The target is the sulfur reduction protein DsrE from Chloroflexota.

Target sequence: MESVLMLINSAPSSVNTQRAGQLARTLHEQGQAVSLFLLQDGVLAALKDEAALRDLPREIACYALSEDLTLRGFTPLKVREQVQVANYTRLVALFDQHTRVIGAL

Starting nanobody, numbered sequentially along the chain: EVQLVESGGGLVQPGGSLRLSCAASGRWSSIDFIGWFRQAPGKGRELVASIRMSDGSTYYPDSVEGRFTISRDNAKRMVYLQMNSLRAEDTAVYYCAALGRTSGPDYKLYWGQGTQVTVSS

Backbone model:
Amino acid sequence: MESVLMLINSAPSSVNTQRAGQLARTLHEQGQAVSLFLLQDGVLAALKDEAALRDLPREIACYALSEDLTLRGFTPLKVREQVQVANYTRLVALFDQHTRVIGAL
Amino acid sequence: EVQLVESGGGLVQPGGSLRLSCAASGRWSSIDFIGWFRQAPGKGRELVASIRMSDGSTYYPDSVEGRFTISRDNAKRMVYLQMNSLRAEDTAVYYCAALGRTSGPDYKLYWGQGTQVTVSS
Repeated sequence: MESVLMLINSAPSSVNTQRAGQLARTLHEQGQAVSLFLLQDGVLAALKDEAALRDLPREIACYALSEDLTLRGFTPLKVREQVQVANYTRLVALFDQHTRVIGAL
Repeated sequence: EVQLVESGGGLVQPGGSLRLSCAASGRWSSIDFIGWFRQAPGKGRELVASIRMSDGSTYYPDSVEGRFTISRDNAKRMVYLQMNSLRAEDTAVYYCAALGRTSGPDYKLYWGQGTQVTVSS
């Protein structure tokens, strides 16, 4: 089974984040396992009041980098329950678990 | 491409200090992050220090906070890990890792070969 880890580093309002969501859905519909890892400004999509990326299939796992959340002043309490807060140790494990790692468009 | 070479490991007594070095060659400017990871026998690799290349911000897990310090020298393309107050549980192979964008859409995680740190009486 093909598996893709997508790194999303753009703010939720950006065209790049919208395109990343569209690509994730398309890959999922084609039978690929997809995971999203949010970092840099991309972690803002993990917040409870943020609408971006909410409509993706639940099979698409979503992670947010704890270091980037902390740098931007957010605690895990601000993060949606569907998003796993993860550090670089977890990111490394995800690299090993996926056949391809790509950046958001 | 980025190549990473670690050095500075060795045998040290509990309470002692070591300074690890990571020499980077290749596309230094493409690196978003450099971190030190360690792997003890039978365990996975765990992060012990990281530095964001854009602004120099650092992160440490609780297990090493206050004892380990990561730093960099951009002119020499070097990253360092100063380890103080070493304990037996710090015994591991230490790896330097860099996350960077390649040409095209792909990201790559680059690893060095590792350097052994042994803390023993």

All structures and binding effects described here are computed, and none has been measured.

## Candidate 1: P105I

The binder's Pro105, in CDR3, makes a backbone hydrogen bond with the target's Gly103. With P105I, predicted binding is about the same, so the starting design remains the current lead. Isoleucine keeps that bond and adds packing against the target's Ile102 and Leu105, a reminder that extra contacts need not bring a gain.

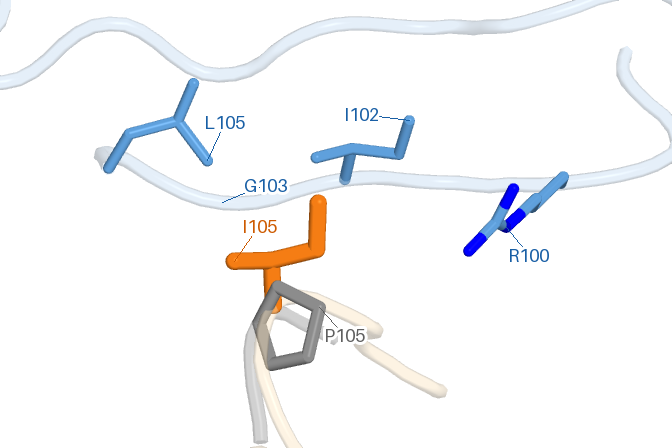
P105I beside target Arg100, Ile102, Gly103 and Leu105, with the old side chain gray, the new one orange and target residues blue. The close-ups each come from a single predicted structure, whose polar contacts are dashed; the description keeps to bonds found in a majority of the models.

## Candidate 2: L99N and Y107I

In CDR3, Leu99 rests on the target's Phe95, while Tyr107 touches the target's Leu7, Ile102 and Gly103. Swapping them for asparagine and isoleucine gives a candidate predicted to bind far worse, and it is dropped. The binder cannot be placed reliably on the target, so contacts cannot show which swap is responsible.

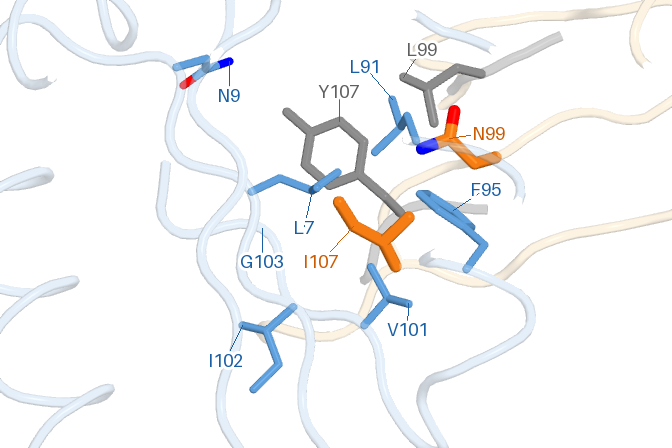
L99N and Y107I with target residues including Leu7, Phe95 and Ile102.

## Candidate 3: Y107I

Y107I now comes alone, replacing the ring that lies against the target's Leu7, Ile102 and Gly103. This candidate is predicted to bind better and becomes the current lead. Isoleucine keeps those partners, reaches the target's Phe95 and forms a backbone hydrogen bond with its Val101. The smaller side chain may let CDR3 settle closer to the target strand. The result also points to L99N as the trouble in the previous pair.

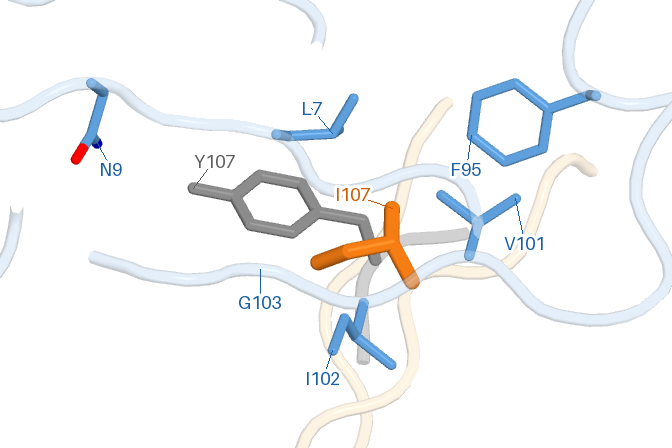
Y107I among target Leu7, Phe95, Val101, Ile102 and Gly103.

## Candidate 4: R52W

Arg52, in CDR2, forms a salt bridge with the target's Asp68 and a hydrogen bond with its Tyr88. With tryptophan there, the design is predicted to bind better, and R52W is carried forward. The new ring lies against the target's loop residues Leu39 and Gln40. Elsewhere, the binder's Phe37 and Tyr59 gain contacts with target Tyr88 and Leu71 respectively, and a hydrogen bond to target Thr89 passes from the binder's Leu47 to its Arg45. Burying a broad ring may be worth more here than a salt bridge that competes with water.

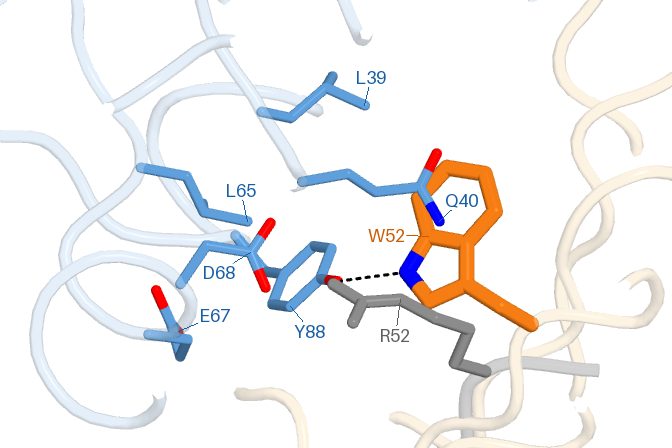
R52W near target Leu39, Gln40, Asp68 and Tyr88.

## Candidate 5: Y59Q and L109R

Tyr59 in CDR2 leans on the target's Glu67 and Leu71, and Leu109 in CDR3 covers the target's Val92 and Phe95. Changed to glutamine and arginine, they yield a design predicted to bind far worse, so the current lead stands. No dependable binding arrangement emerges. A charge facing a hydrophobic helix surface is a plausible cause, though losing the tyrosine ring could also matter.

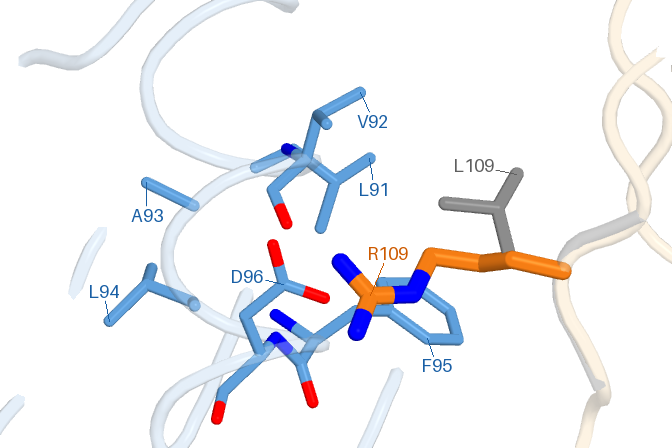
L109R, with the variant laid onto the earlier design's pose, near target Val92, Phe95 and Asp96.

## Candidate 6: F33L

Phe33, in CDR1, sits against the target's Tyr88. F33L leaves predicted binding essentially unchanged and is not kept. Leucine touches the same tyrosine, and the binder's Ser50 now does too. This position appears to be served about as well by an aliphatic side chain as by an aromatic one.

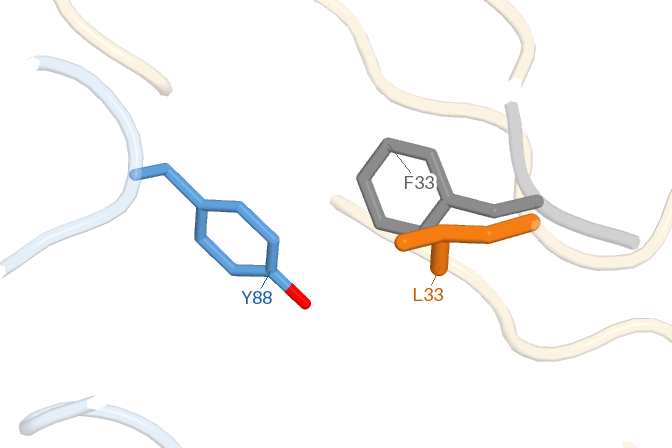
F33L next to target Tyr88.

## Candidate 7: Y59R and L109Q

Arginine replaces the binder's Tyr59, which touches target Glu67 and Leu71, and glutamine replaces the binder's Leu109, which touches target Val92 and Phe95. The candidate is predicted to bind worse and is set aside. Of those target partners, arginine retains only Leu71 and glutamine only Phe95, while the binder's Ile107 loses target Leu7. Thinner packing probably explains the decline, but neither swap can be singled out.

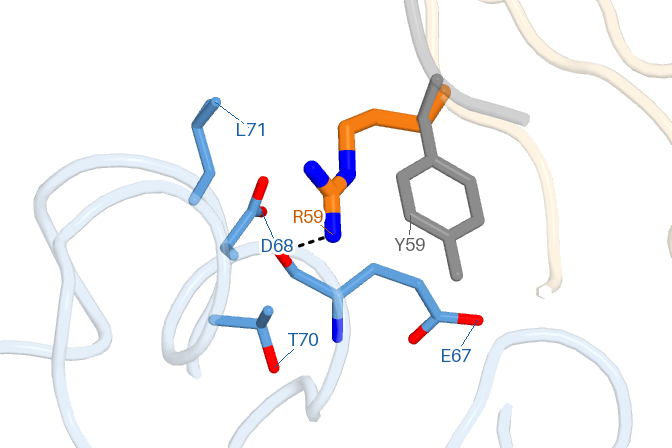
Y59R with target Glu67, Asp68, Thr70 and Leu71.

## Candidate 8: L99I and P105L

These swaps alter the binder's Leu99, which contacts target Phe95, and its Pro105, which in the current lead touches target Ile102 and bonds to the backbone of target Gly103. The resulting design is predicted to bind better and takes over as the current lead. Both new residues keep the old partners. The binder's Ile107 gains packing with target Val101, while its Asp106 loses packing with target Arg100. CDR3 may fit more snugly overall, although the credit cannot be divided between the swaps.

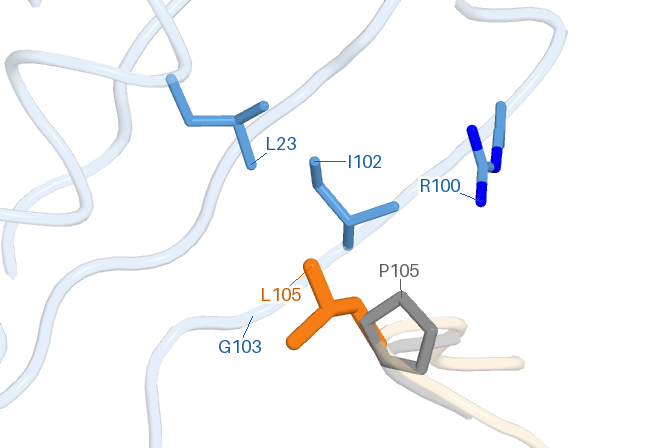
P105L near target Leu23, Arg100, Ile102 and Gly103.

## Candidate 9: L105I and L109S

The binder's Leu105 meets target Ile102 and Gly103, and its Leu109 spans target Val92 and Phe95. With isoleucine and serine in their places, predicted binding is far worse, and neither swap is retained. Isoleucine preserves the contacts at 105, but serine no longer reaches target Val92. That makes the small polar residue the likelier culprit, though it is not tested alone.

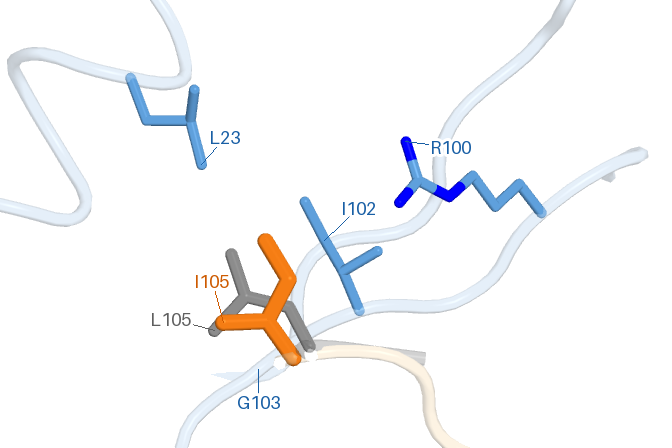
L105I alongside target Leu23, Arg100, Ile102 and Gly103.

## Candidate 10: I99N

The binder's Ile99 presses against the target's Phe95. The I99N candidate is predicted to bind far worse, so isoleucine stays. Asparagine finds no lasting contact, and the target's Leu105 trades its contact with the binder's Ile107 for one with the binder's Leu105. Asparagine is close in size to leucine and isoleucine, so its polarity is the likely problem beside a phenyl ring, which also fits candidate 2.

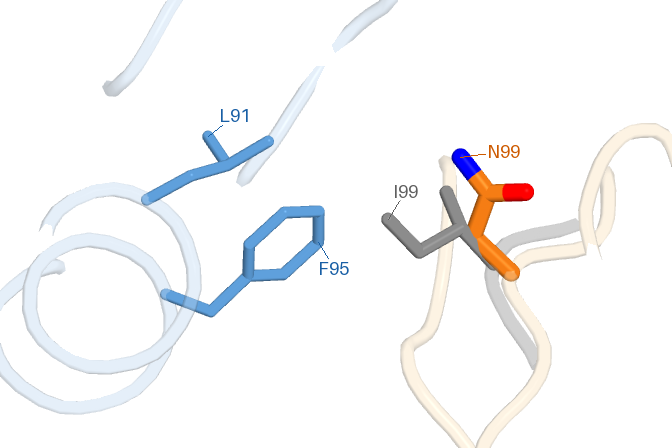
I99N with target Leu91 and Phe95.

## Candidate 11: W52F

In the current lead, the binder's Trp52 lies on target Leu39 and Gln40 and also hydrogen bonds to target Tyr88. With phenylalanine instead, the design is predicted to bind worse, and tryptophan is kept. Only the contact with target Gln40 survives. The smaller ring has no hydrogen bond donor, which suggests that tryptophan's reach and ring NH count for more than aromatic character alone.

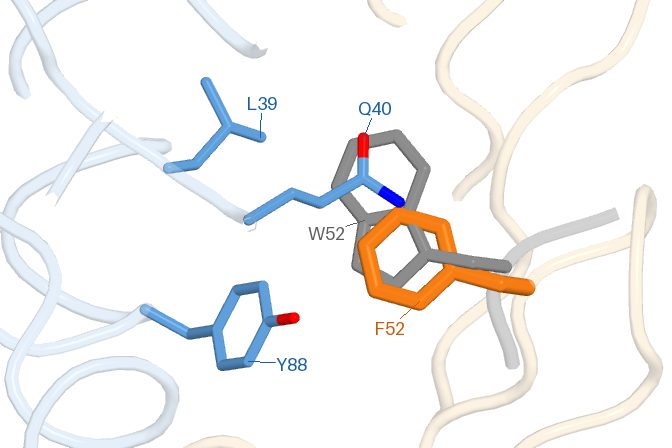
W52F beside target Leu39, Gln40 and Tyr88.

## Candidate 12: Y59D and K108Y

The binder's Tyr59 rests against target Glu67, whereas Lys108 in CDR3 only grazes target Phe95. Swapping them for aspartate and tyrosine makes predicted binding far worse, and the current lead holds. The new tyrosine is just as peripheral as the lysine. The aspartate still touches target Glu67, bringing two negative charges together. Repulsion is the natural suspect, but K108Y may contribute.

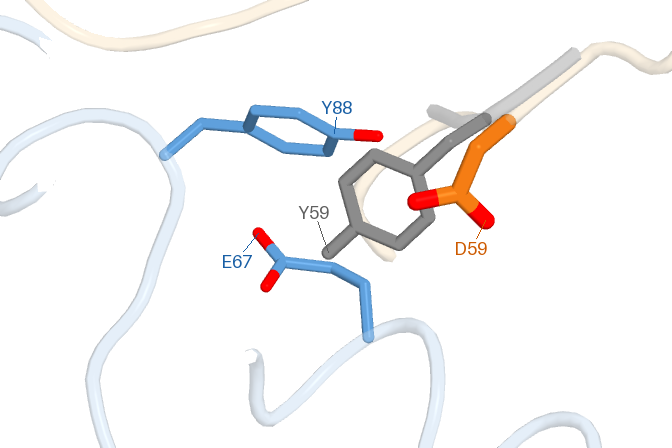
Y59D near target Glu67 and Tyr88.

## Candidate 13: D106P

Asp106, in CDR3, forms a salt bridge with the target's Arg100. The D106P candidate is predicted to bind far worse and is discarded. Its placement on the target is too uncertain for contacts to be read. Proline removes the charge and constrains the backbone between two residues that hydrogen bond to the target's main chain, and either effect could be responsible.

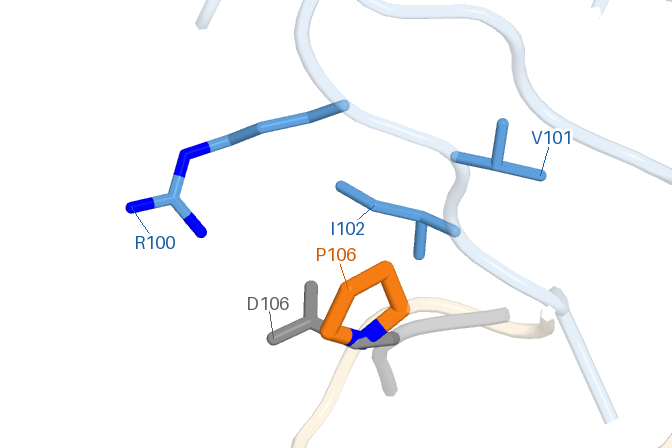
D106P with target Arg100, Val101 and Ile102.

## Candidate 14: D32Y and I107L

Asp32 in CDR1 touches the target's last residue, Leu105. The binder's Ile107 contacts that residue too, along with target Leu7, Phe95 and Val101 through Gly103. With D32Y and I107L together, the design is predicted to bind better and becomes the current lead.

Tyrosine stays on target Leu105. The new leucine gives up target Phe95 and Gly103 but keeps the backbone bond to target Val101, and the binder's Leu105 picks up target Ala104. A ring may suit the target's terminal leucine better than an acid does, but either swap could supply the gain.

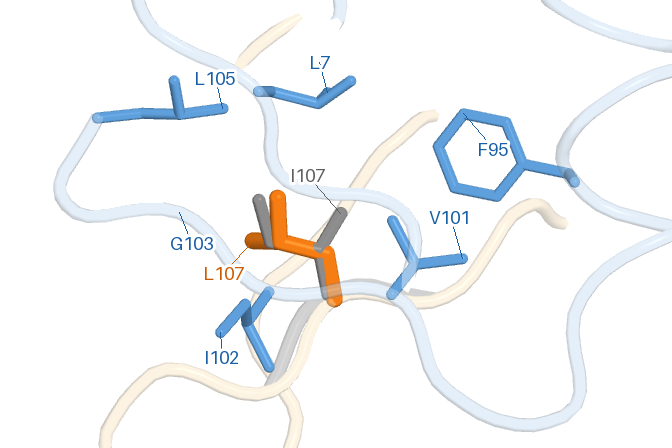
I107L among target Leu7, Phe95, Val101, Ile102, Gly103 and Leu105.

## Candidate 15: Y32F and D55P

The binder's Tyr32 lies against target Leu105, while Asp55 in CDR2 has no consistent partner. Predicted binding holds about level with phenylalanine and proline, so the current lead is unchanged. Phenylalanine keeps the contact, proline makes no lasting one, and the binder's Arg101 gains a hydrogen bond to the backbone of target Leu105. The tyrosine hydroxyl seems dispensable, unless the two swaps offset each other.

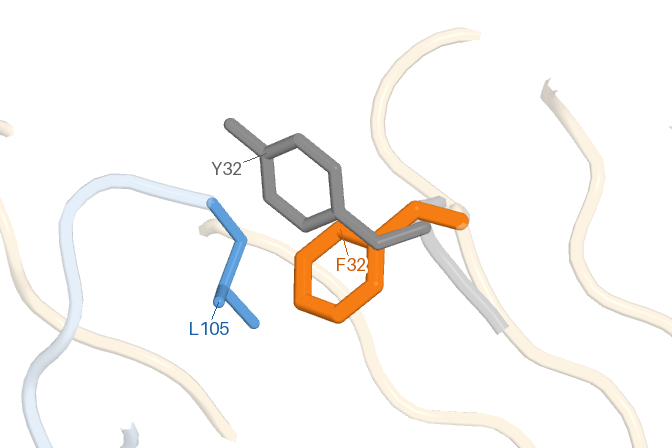
Y32F next to target Leu105.

## Candidate 16: K108I

The binder's Lys108 makes only glancing contact with target Phe95. With isoleucine there, the design is predicted to bind worse, and the swap is not adopted. The local contact remains marginal, but the binder's Tyr32 and Leu107 lose target Leu105, and the binder's Leu105 loses target Ala104. Although binder Leu107 gains target Gly103, the pattern suggests an indirect loosening around the target's tail.

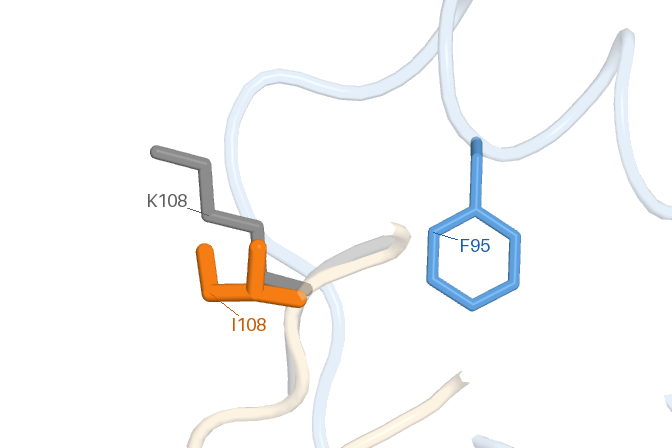
K108I near target Phe95.

## The resulting design

Candidate 14 is the best overall. It differs from the start by D32Y, R52W, L99I, P105L and Y107L, and is predicted to bind far better, with a confidently modelled interface.

Final sequence: EVQLVESGGGLVQPGGSLRLSCAASGRWSSIYFIGWFRQAPGKGRELVASIWMSDGSTYYPDSVEGRFTISRDNAKRMVYLQMNSLRAEDTAVYYCAAIGRTSGLDLKLYWGQGTQVTVSS

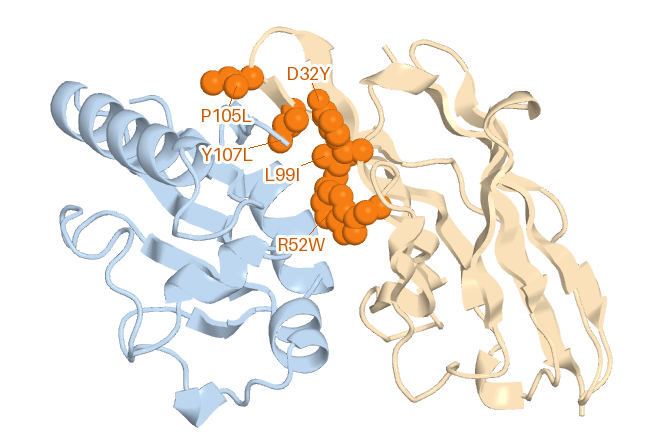
The whole final complex, with the target pale blue, the binder pale orange and side chains that differ from the start as orange spheres.

## What this target wants

The predictions favor a CDR3 that pairs its backbone with the target's Val101 and Gly103 and covers the nearby hydrophobic surface with aliphatic side chains. On the binder, that means isoleucine or leucine at 99 against target Phe95, leucine at 105 against target Ile102, leucine or isoleucine over tyrosine at 107, and leucine at 109 across target Val92 and Phe95. Among them, the binder's Asp106 supplies a salt bridge to target Arg100.

Outside CDR3, they favor tryptophan at 52 for target Leu39, Gln40 and Tyr88, and tyrosine at 59 for target Glu67 and Leu71. Position 32 accepts tyrosine or phenylalanine, and 33 accepts phenylalanine or leucine.

The clearest swaps to avoid are asparagine at 99, proline at 106, phenylalanine at 52 and isoleucine at 108. Polar or charged replacements at 59 and 109 also look unfavorable, particularly an acid beside target Glu67, although that evidence comes only from paired swaps.